Mutating a nanobody against a Mesorhizobium DUF2314 protein

The target was a DUF2314 domain-containing protein from an unclassified Mesorhizobium, possibly a single domain of it: MSDAPRPGTGKFKLKVMVVDGNVTEHFWVIPFKRTASGFVGVLANEPEMVHNVVFGQDIEFTRDDISDWGYSRNGHQVGSFTVCVMFKKMSKEEADYMRATYGFDC

The starting nanobody, numbered sequentially along its chain, was: QVQLVESGGGLVQAGGSLRLSCAASGRTLSDYSTGWFRQAPGKERESVAAISRSGLVTHYADSVKGRFTISRDNSKNTVYLQMNSLKPEDTAVYYCAATTSVVITDPEVYAYWGQGTQVTVSS

All structures and effects described here are computed predictions, and none was tested experimentally.

Versus the starting sequence, the binder's Val102Tyr variant was predicted to bind far worse. Val102, in CDR3, had rested against the target's Val18, Phe61 and Asp65, whereas the variant had no reliable docked structure. The aromatic ring was probably too large for this partly hydrophobic site.

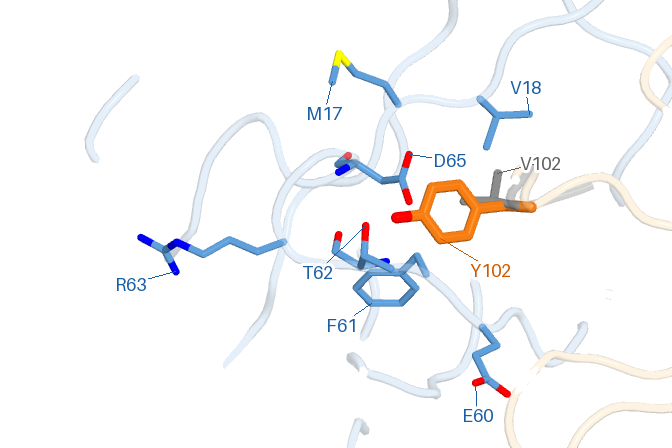
Val102Tyr superposed on the parent pose near the target's Val18, Phe61 and Asp65, with the old side chain gray, the new one orange and target residues blue. Only one of the repeated predictions is pictured each time, with dashes for its possible hydrogen bonds; a bond that most other predictions lack is treated as absent in the text.

Once Ser52Gly and Ser54Asn were introduced into CDR2, the nanobody became a weaker binder in the prediction. Both serines had hydrogen-bonded to the target's Glu60, and Ser54 also lay against the target's Thr35. The variant could not be placed with confidence, perhaps because it lacked two small hydroxyl groups suited to holding a carboxylate.

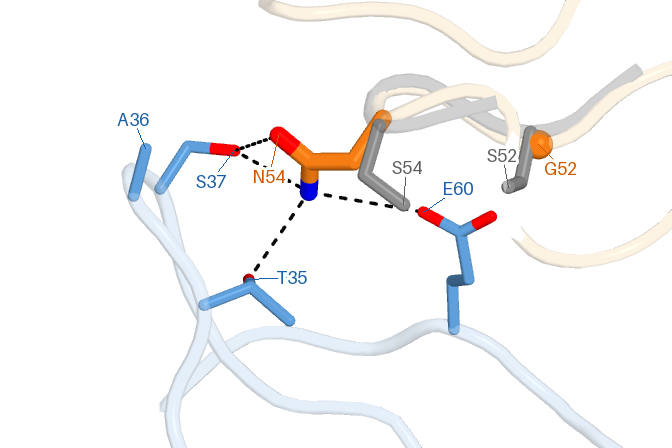
Ser52Gly and Ser54Asn near the target's Thr35 and Glu60.

The binder was next modified through Ser52Lys and Ser54Asn, and its predicted affinity fell sharply. No dependable binding mode emerged. Lysine might seem a natural partner for the target's Glu60, but its long chain probably could not reproduce serine's close hydrogen bond. The asparagine may also have contributed.

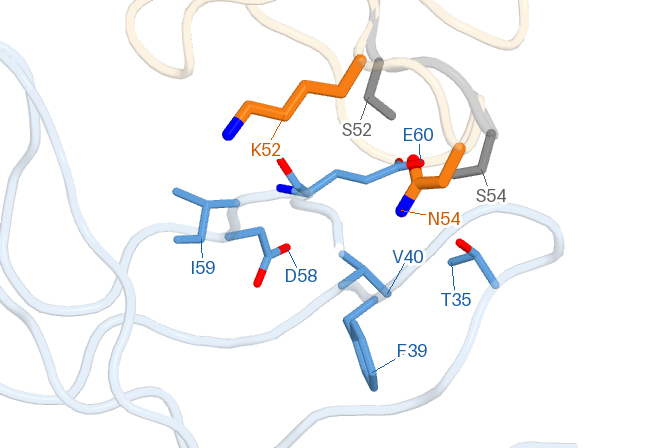
Ser52Lys and Ser54Asn superposed on the parent pose near the target's Thr35 and Glu60.

Gly55Ala with Leu56Asp was a large predicted regression from the parent sequence. These CDR2 residues had only grazed the target, Gly55 at Glu60 and Leu56 at Lys33, Thr35, Val40 and Glu60. The variant's placement was uncertain. Alanine may have strained the loop, or aspartate may have been repelled by the target's Glu60.

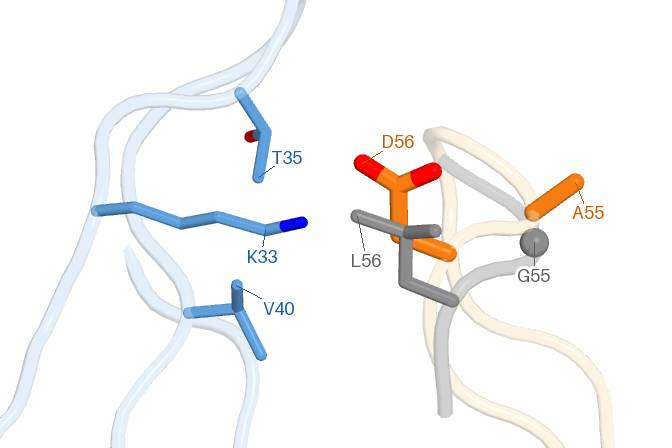
Gly55Ala and Leu56Asp near the target's Lys33, Thr35 and Val40.

Versus the parent sequence, Thr105Ser with Val109Thr in CDR3 was predicted to bind better. Binder position 105 brushed the target's Asn52 before and after, and Thr109 now brushed it too, where valine had made no steady contact. Such faint contacts did not explain the gain. Both mutations entered the parent sequence.

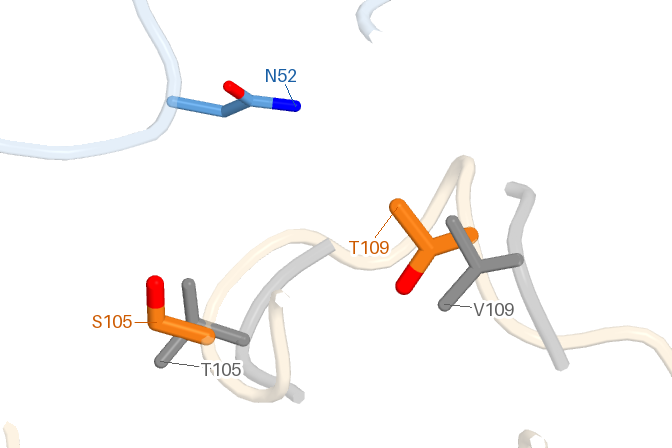
Thr105Ser and Val109Thr near the target's Asn52.

With Leu56Lys and Ser105Asp introduced, the nanobody was expected to be a much weaker binder. In the new parent, Leu56 leaned on the target's Val40 and Ser105 lightly met its Asn52, but the variant had no trustworthy pose. Either new charge could have been responsible, with lysine replacing a hydrophobic contact and aspartate adding acid against an already acidic target.

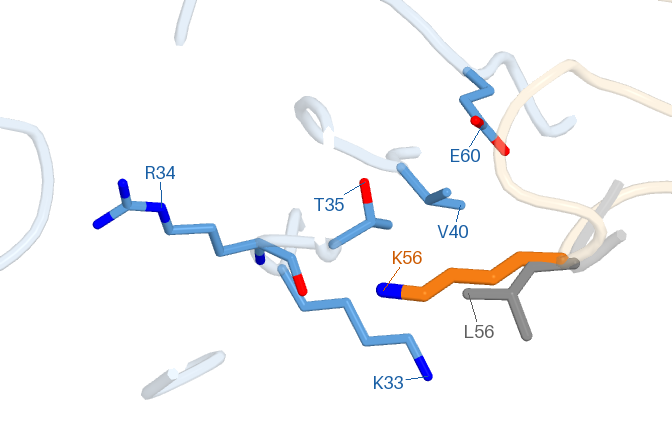
Leu56Lys superposed on the parent pose near the target's Lys33, Val40 and Glu60.

When the binder was modified through Ser52Asn and Leu56Phe, its computed affinity dropped steeply. The pair replaced a hydrogen-bond donor to the target's Glu60 and an aliphatic contact with its Val40, and no convincing complex resulted. Although each mutation kept the polar or hydrophobic character of its position, the added bulk may have crowded CDR2.

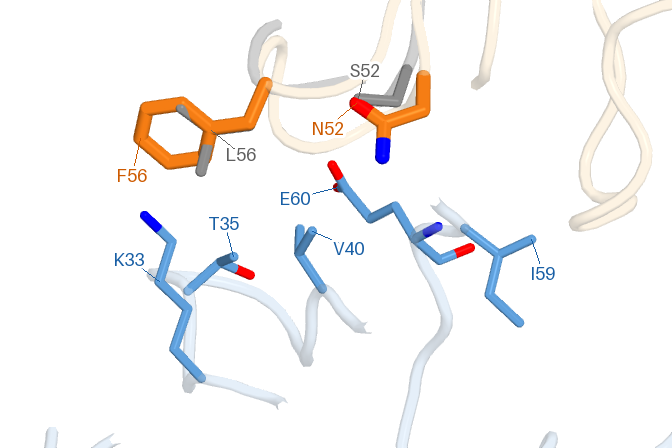
Ser52Asn and Leu56Phe superposed on the parent pose near the target's Val40 and Glu60.

Val103Arg, in CDR3, marked a large predicted step back from the parent sequence. Valine had nestled against the target's Asn52, while the arginine variant could not be docked reliably. A long, charged side chain probably did not fit where a compact, nonpolar one had sat.

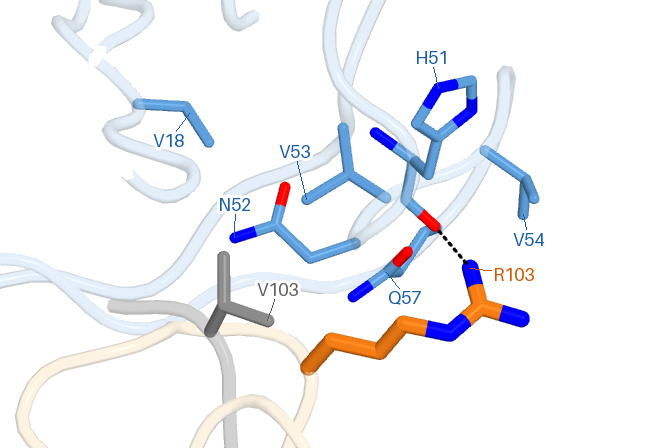
Val103Arg near the target's Val18, Asn52 and Val53.

Compared with the parent sequence, Glu108Lys was predicted to bind better. The CDR3 glutamate had made no steady contact, but lysine formed a salt bridge with the target's Asp20, and the binder's Val103 gained contact with the target's Val53. The charge reversal likely helped by supplying a positive partner for Asp20, which already had the binder's acidic Asp106 close by. Lys108 was carried forward.

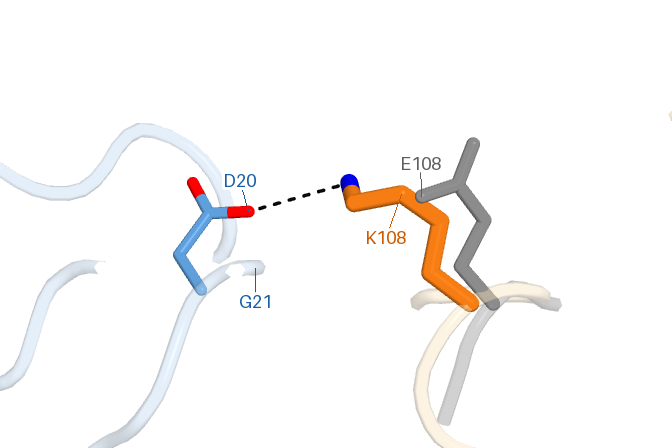
Glu108Lys near the target's Asp20 and Gly21.

Once Ser52Lys and Leu56Trp were introduced, the nanobody became a far weaker binder by prediction. Serine's hydrogen bond to the target's Glu60 and leucine's contact with its Val40 gave way to an unresolved binding mode. Both replacements were larger, and either may have kept CDR2 from approaching the target.

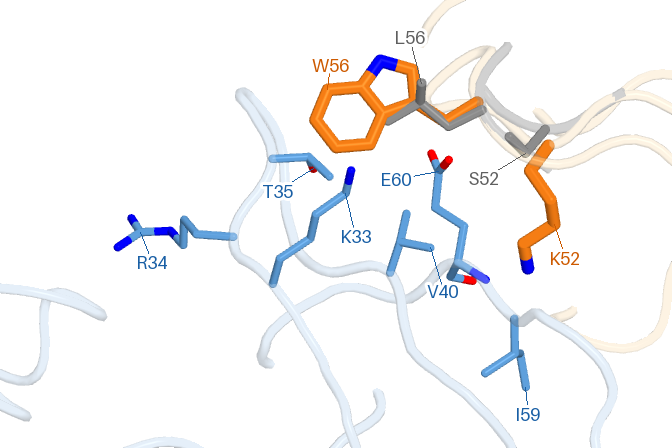
Ser52Lys and Leu56Trp superposed on the parent pose near the target's Val40 and Glu60.

The binder was modified through Leu56Ile and Val57Gln, and its predicted affinity fell a long way. Binder residue 56 shifted from the target's Val40 to its Thr35. Val57 had covered the target's Val40, Asp58, Ile59 and Glu60, whereas glutamine packed only against Ile59 and hydrogen-bonded to the backbone of Asp58 and Glu60. The new bonds apparently did not repay the lost nonpolar packing, particularly on Val40.

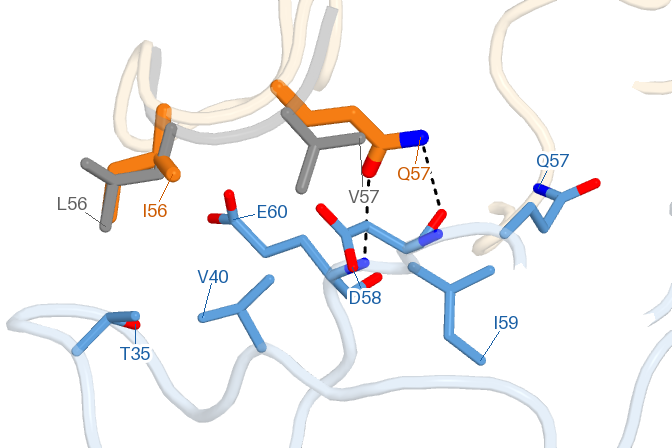
Leu56Ile and Val57Gln near the target's Thr35, Val40, Asp58, Ile59 and Glu60.

Ser52Asp alone was a severe predicted regression from the parent sequence, and left no credible pose. It exchanged a hydroxyl that bonded to the target's Glu60 for a carboxylate likely to repel it. This single mutation showed that the position was sensitive in its own right.

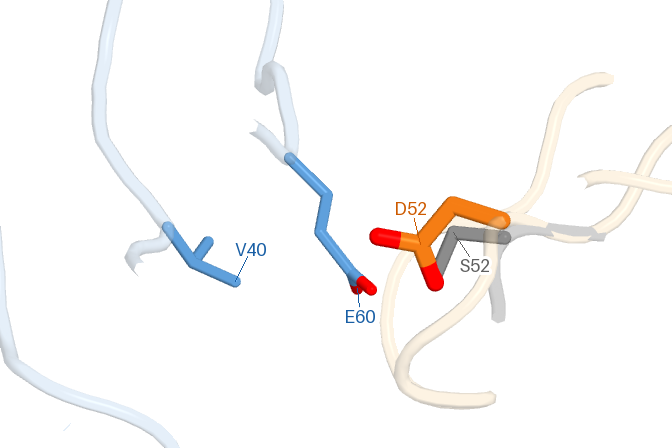
Ser52Asp superposed on the parent pose near the target's Val40 and Glu60.

Versus the parent sequence, Ser52Ile with Val103Leu was predicted to bind far worse, with no well-defined complex. Isoleucine could not replace serine's hydrogen bond to the target's Glu60, and leucine lengthened a side chain that had lain against the target's Asn52 and Val53. The first mutation might have sufficed, so the effect of Leu103 remained unknown.

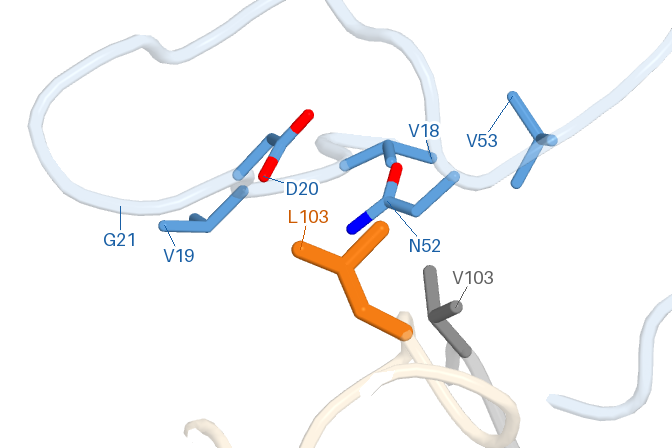
Val103Leu superposed on the parent pose near the target's Val18, Asn52 and Val53.

With Val102Asp introduced, the nanobody became a much weaker binder in the model. Val102 by then sat against the target's Ile59, Phe61 and Asp65, and the variant could not be positioned with any certainty. Aspartate probably suffered both from burial beside hydrophobic residues and from repulsion by the target's Asp65.

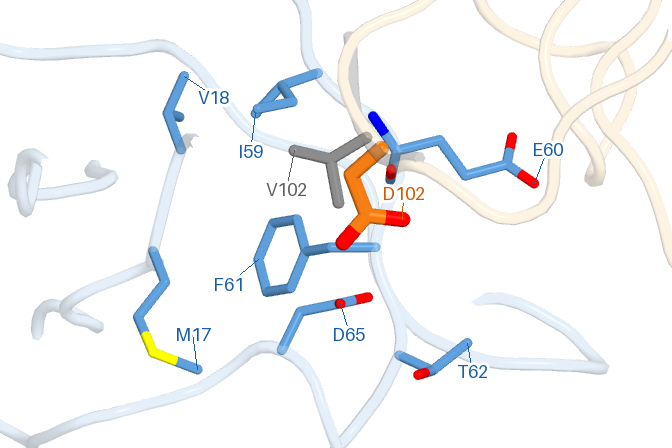
Val102Asp superposed on the parent pose near the target's Ile59, Phe61 and Asp65.

The binder was then modified through Val102Leu, and its predicted affinity held about steady. Leucine kept the contacts with the target's Phe61 and Asp65 and traded Ile59 for Val16. The site seemed to accept a slightly larger aliphatic group without rewarding it, and the parent sequence kept valine.

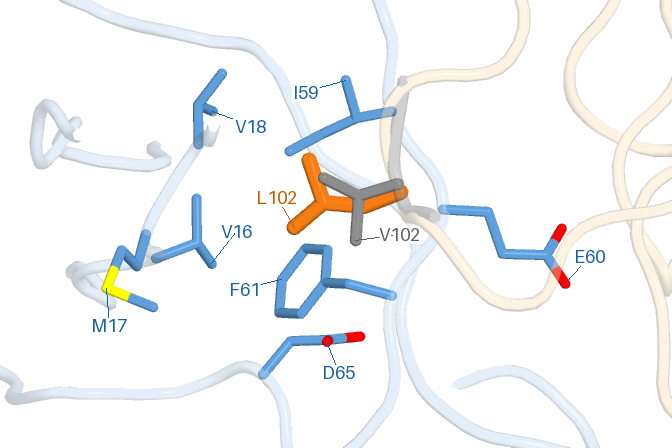
Val102Leu near the target's Val16, Ile59, Phe61 and Asp65.

Val102Ile brought essentially no predicted change from the parent sequence. Isoleucine retained the target's Ile59, Phe61 and Asp65 and also reached its Val16. The binder's Leu56 and Val103 picked up the target's Thr35 and Val18, respectively. These extra contacts gave no clear advantage, so valine stayed.

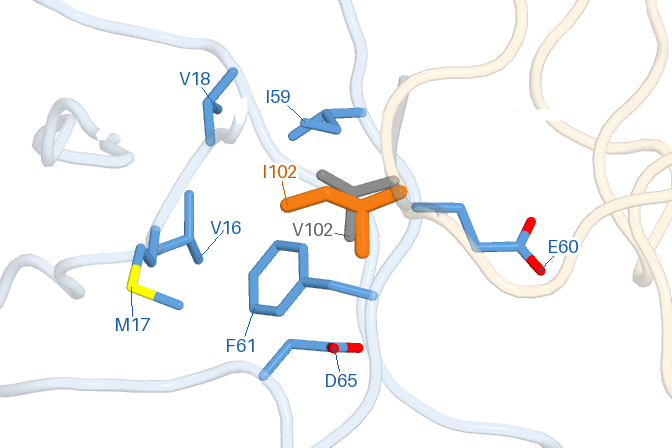
Val102Ile near the target's Val16, Ile59, Phe61 and Asp65.

Against the parent sequence, Val103Tyr was predicted to bind far worse. Valine had fitted against the target's Asn52 and Val53, but no reliable arrangement was found with tyrosine. As with arginine, the likely difficulty was too much bulk in a tight space.

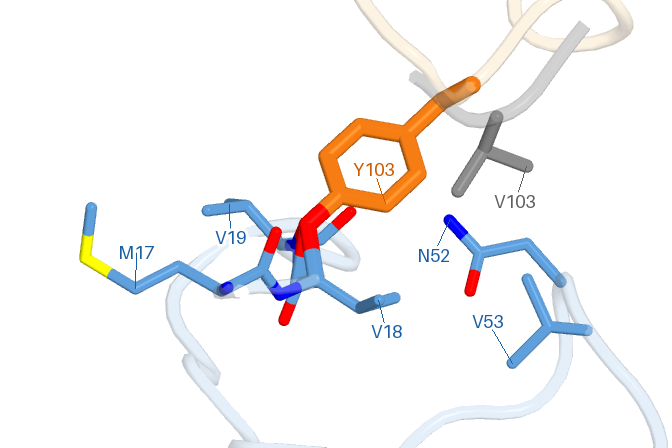
Val103Tyr near the target's Val18, Asn52 and Val53.

Once Leu56Tyr and Thr109Tyr were introduced, the nanobody was expected to be a far weaker binder. Tyr56 added the target's Lys33 to the Val40 contact, and Tyr109 hydrogen-bonded to the target's Asp20 and Asn52, where threonine had only skimmed Asn52. The binder's Ser54 gained the target's Thr35, and its Asp106 no longer lay near the target's Asp20. However, the binder's Val57 and Val103 lost the target's Val40 and Val53, respectively. The rings may have displaced close packing that mattered more than these gains.

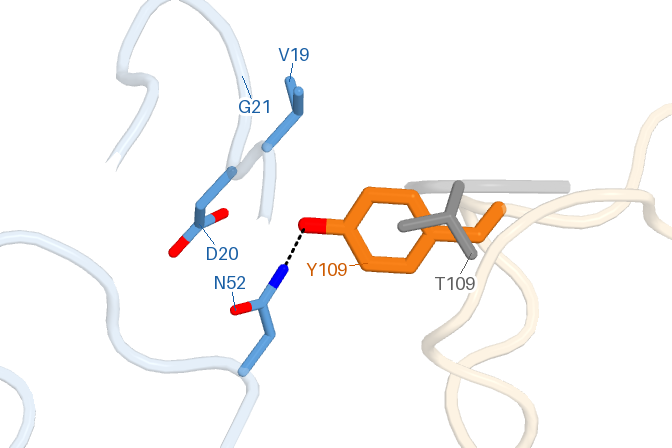
Thr109Tyr near the target's Asp20 and Asn52.

The binder was modified through Leu29Ile in CDR1 and Ser101Gly in CDR3, and its predicted affinity rose. Neither position made steady contact with the target before or after. Elsewhere, the binder's Lys108 now packed against the target's Asp20, while its Val102 lost the target's Phe61. A change in loop shape was plausible, but the contacts did not establish the cause. Both mutations were kept.

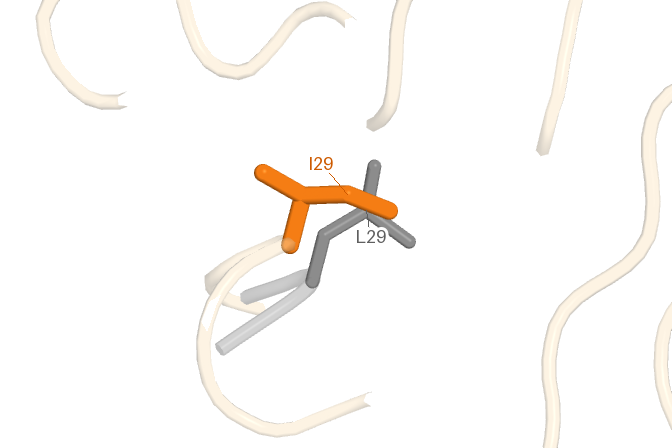
Leu29Ile, with no target residue close enough to be drawn.

This was the best design overall, combining Leu29Ile, Ser101Gly, Thr105Ser, Glu108Lys and Val109Thr. It was predicted to bind far better than the starting nanobody, although confidence in its modelled interface was only moderate.

Its sequence was: QVQLVESGGGLVQAGGSLRLSCAASGRTISDYSTGWFRQAPGKERESVAAISRSGLVTHYADSVKGRFTISRDNSKNTVYLQMNSLKPEDTAVYYCAATTGVVISDPKTYAYWGQGTQVTVSS

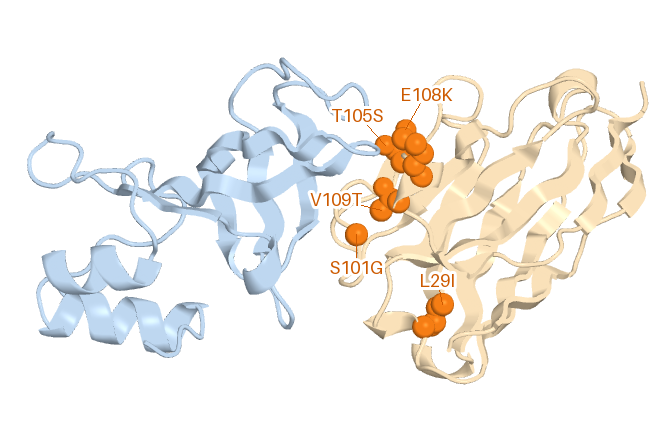
The final complex, with the target pale blue, the binder pale orange and the side chains that differ from the start as orange spheres.

In CDR2, the predictions favored small hydroxyl side chains at binder positions 52 and 54 to hydrogen-bond with the target's Glu60. They also favored aliphatic Leu56 and Val57 against the target's Val40, with Val57 extending over its Asp58 and Ile59. Every variant that altered this loop fared worse, though most carried two mutations whose effects could not be separated.

In CDR3, the predictions favored valine, leucine or isoleucine at binder position 102, by the target's Ile59, Phe61 and Asp65, and a compact valine at 103, against its Asn52 and Val53. Lysine at binder position 108, paired with the target's Asp20, was the one gain traced to a single mutation. The choices to avoid were large side chains at binder positions 102 and 103, new acids beside the target's Glu60 or Asp65, and extra hydrogen bonds obtained at the expense of close nonpolar packing.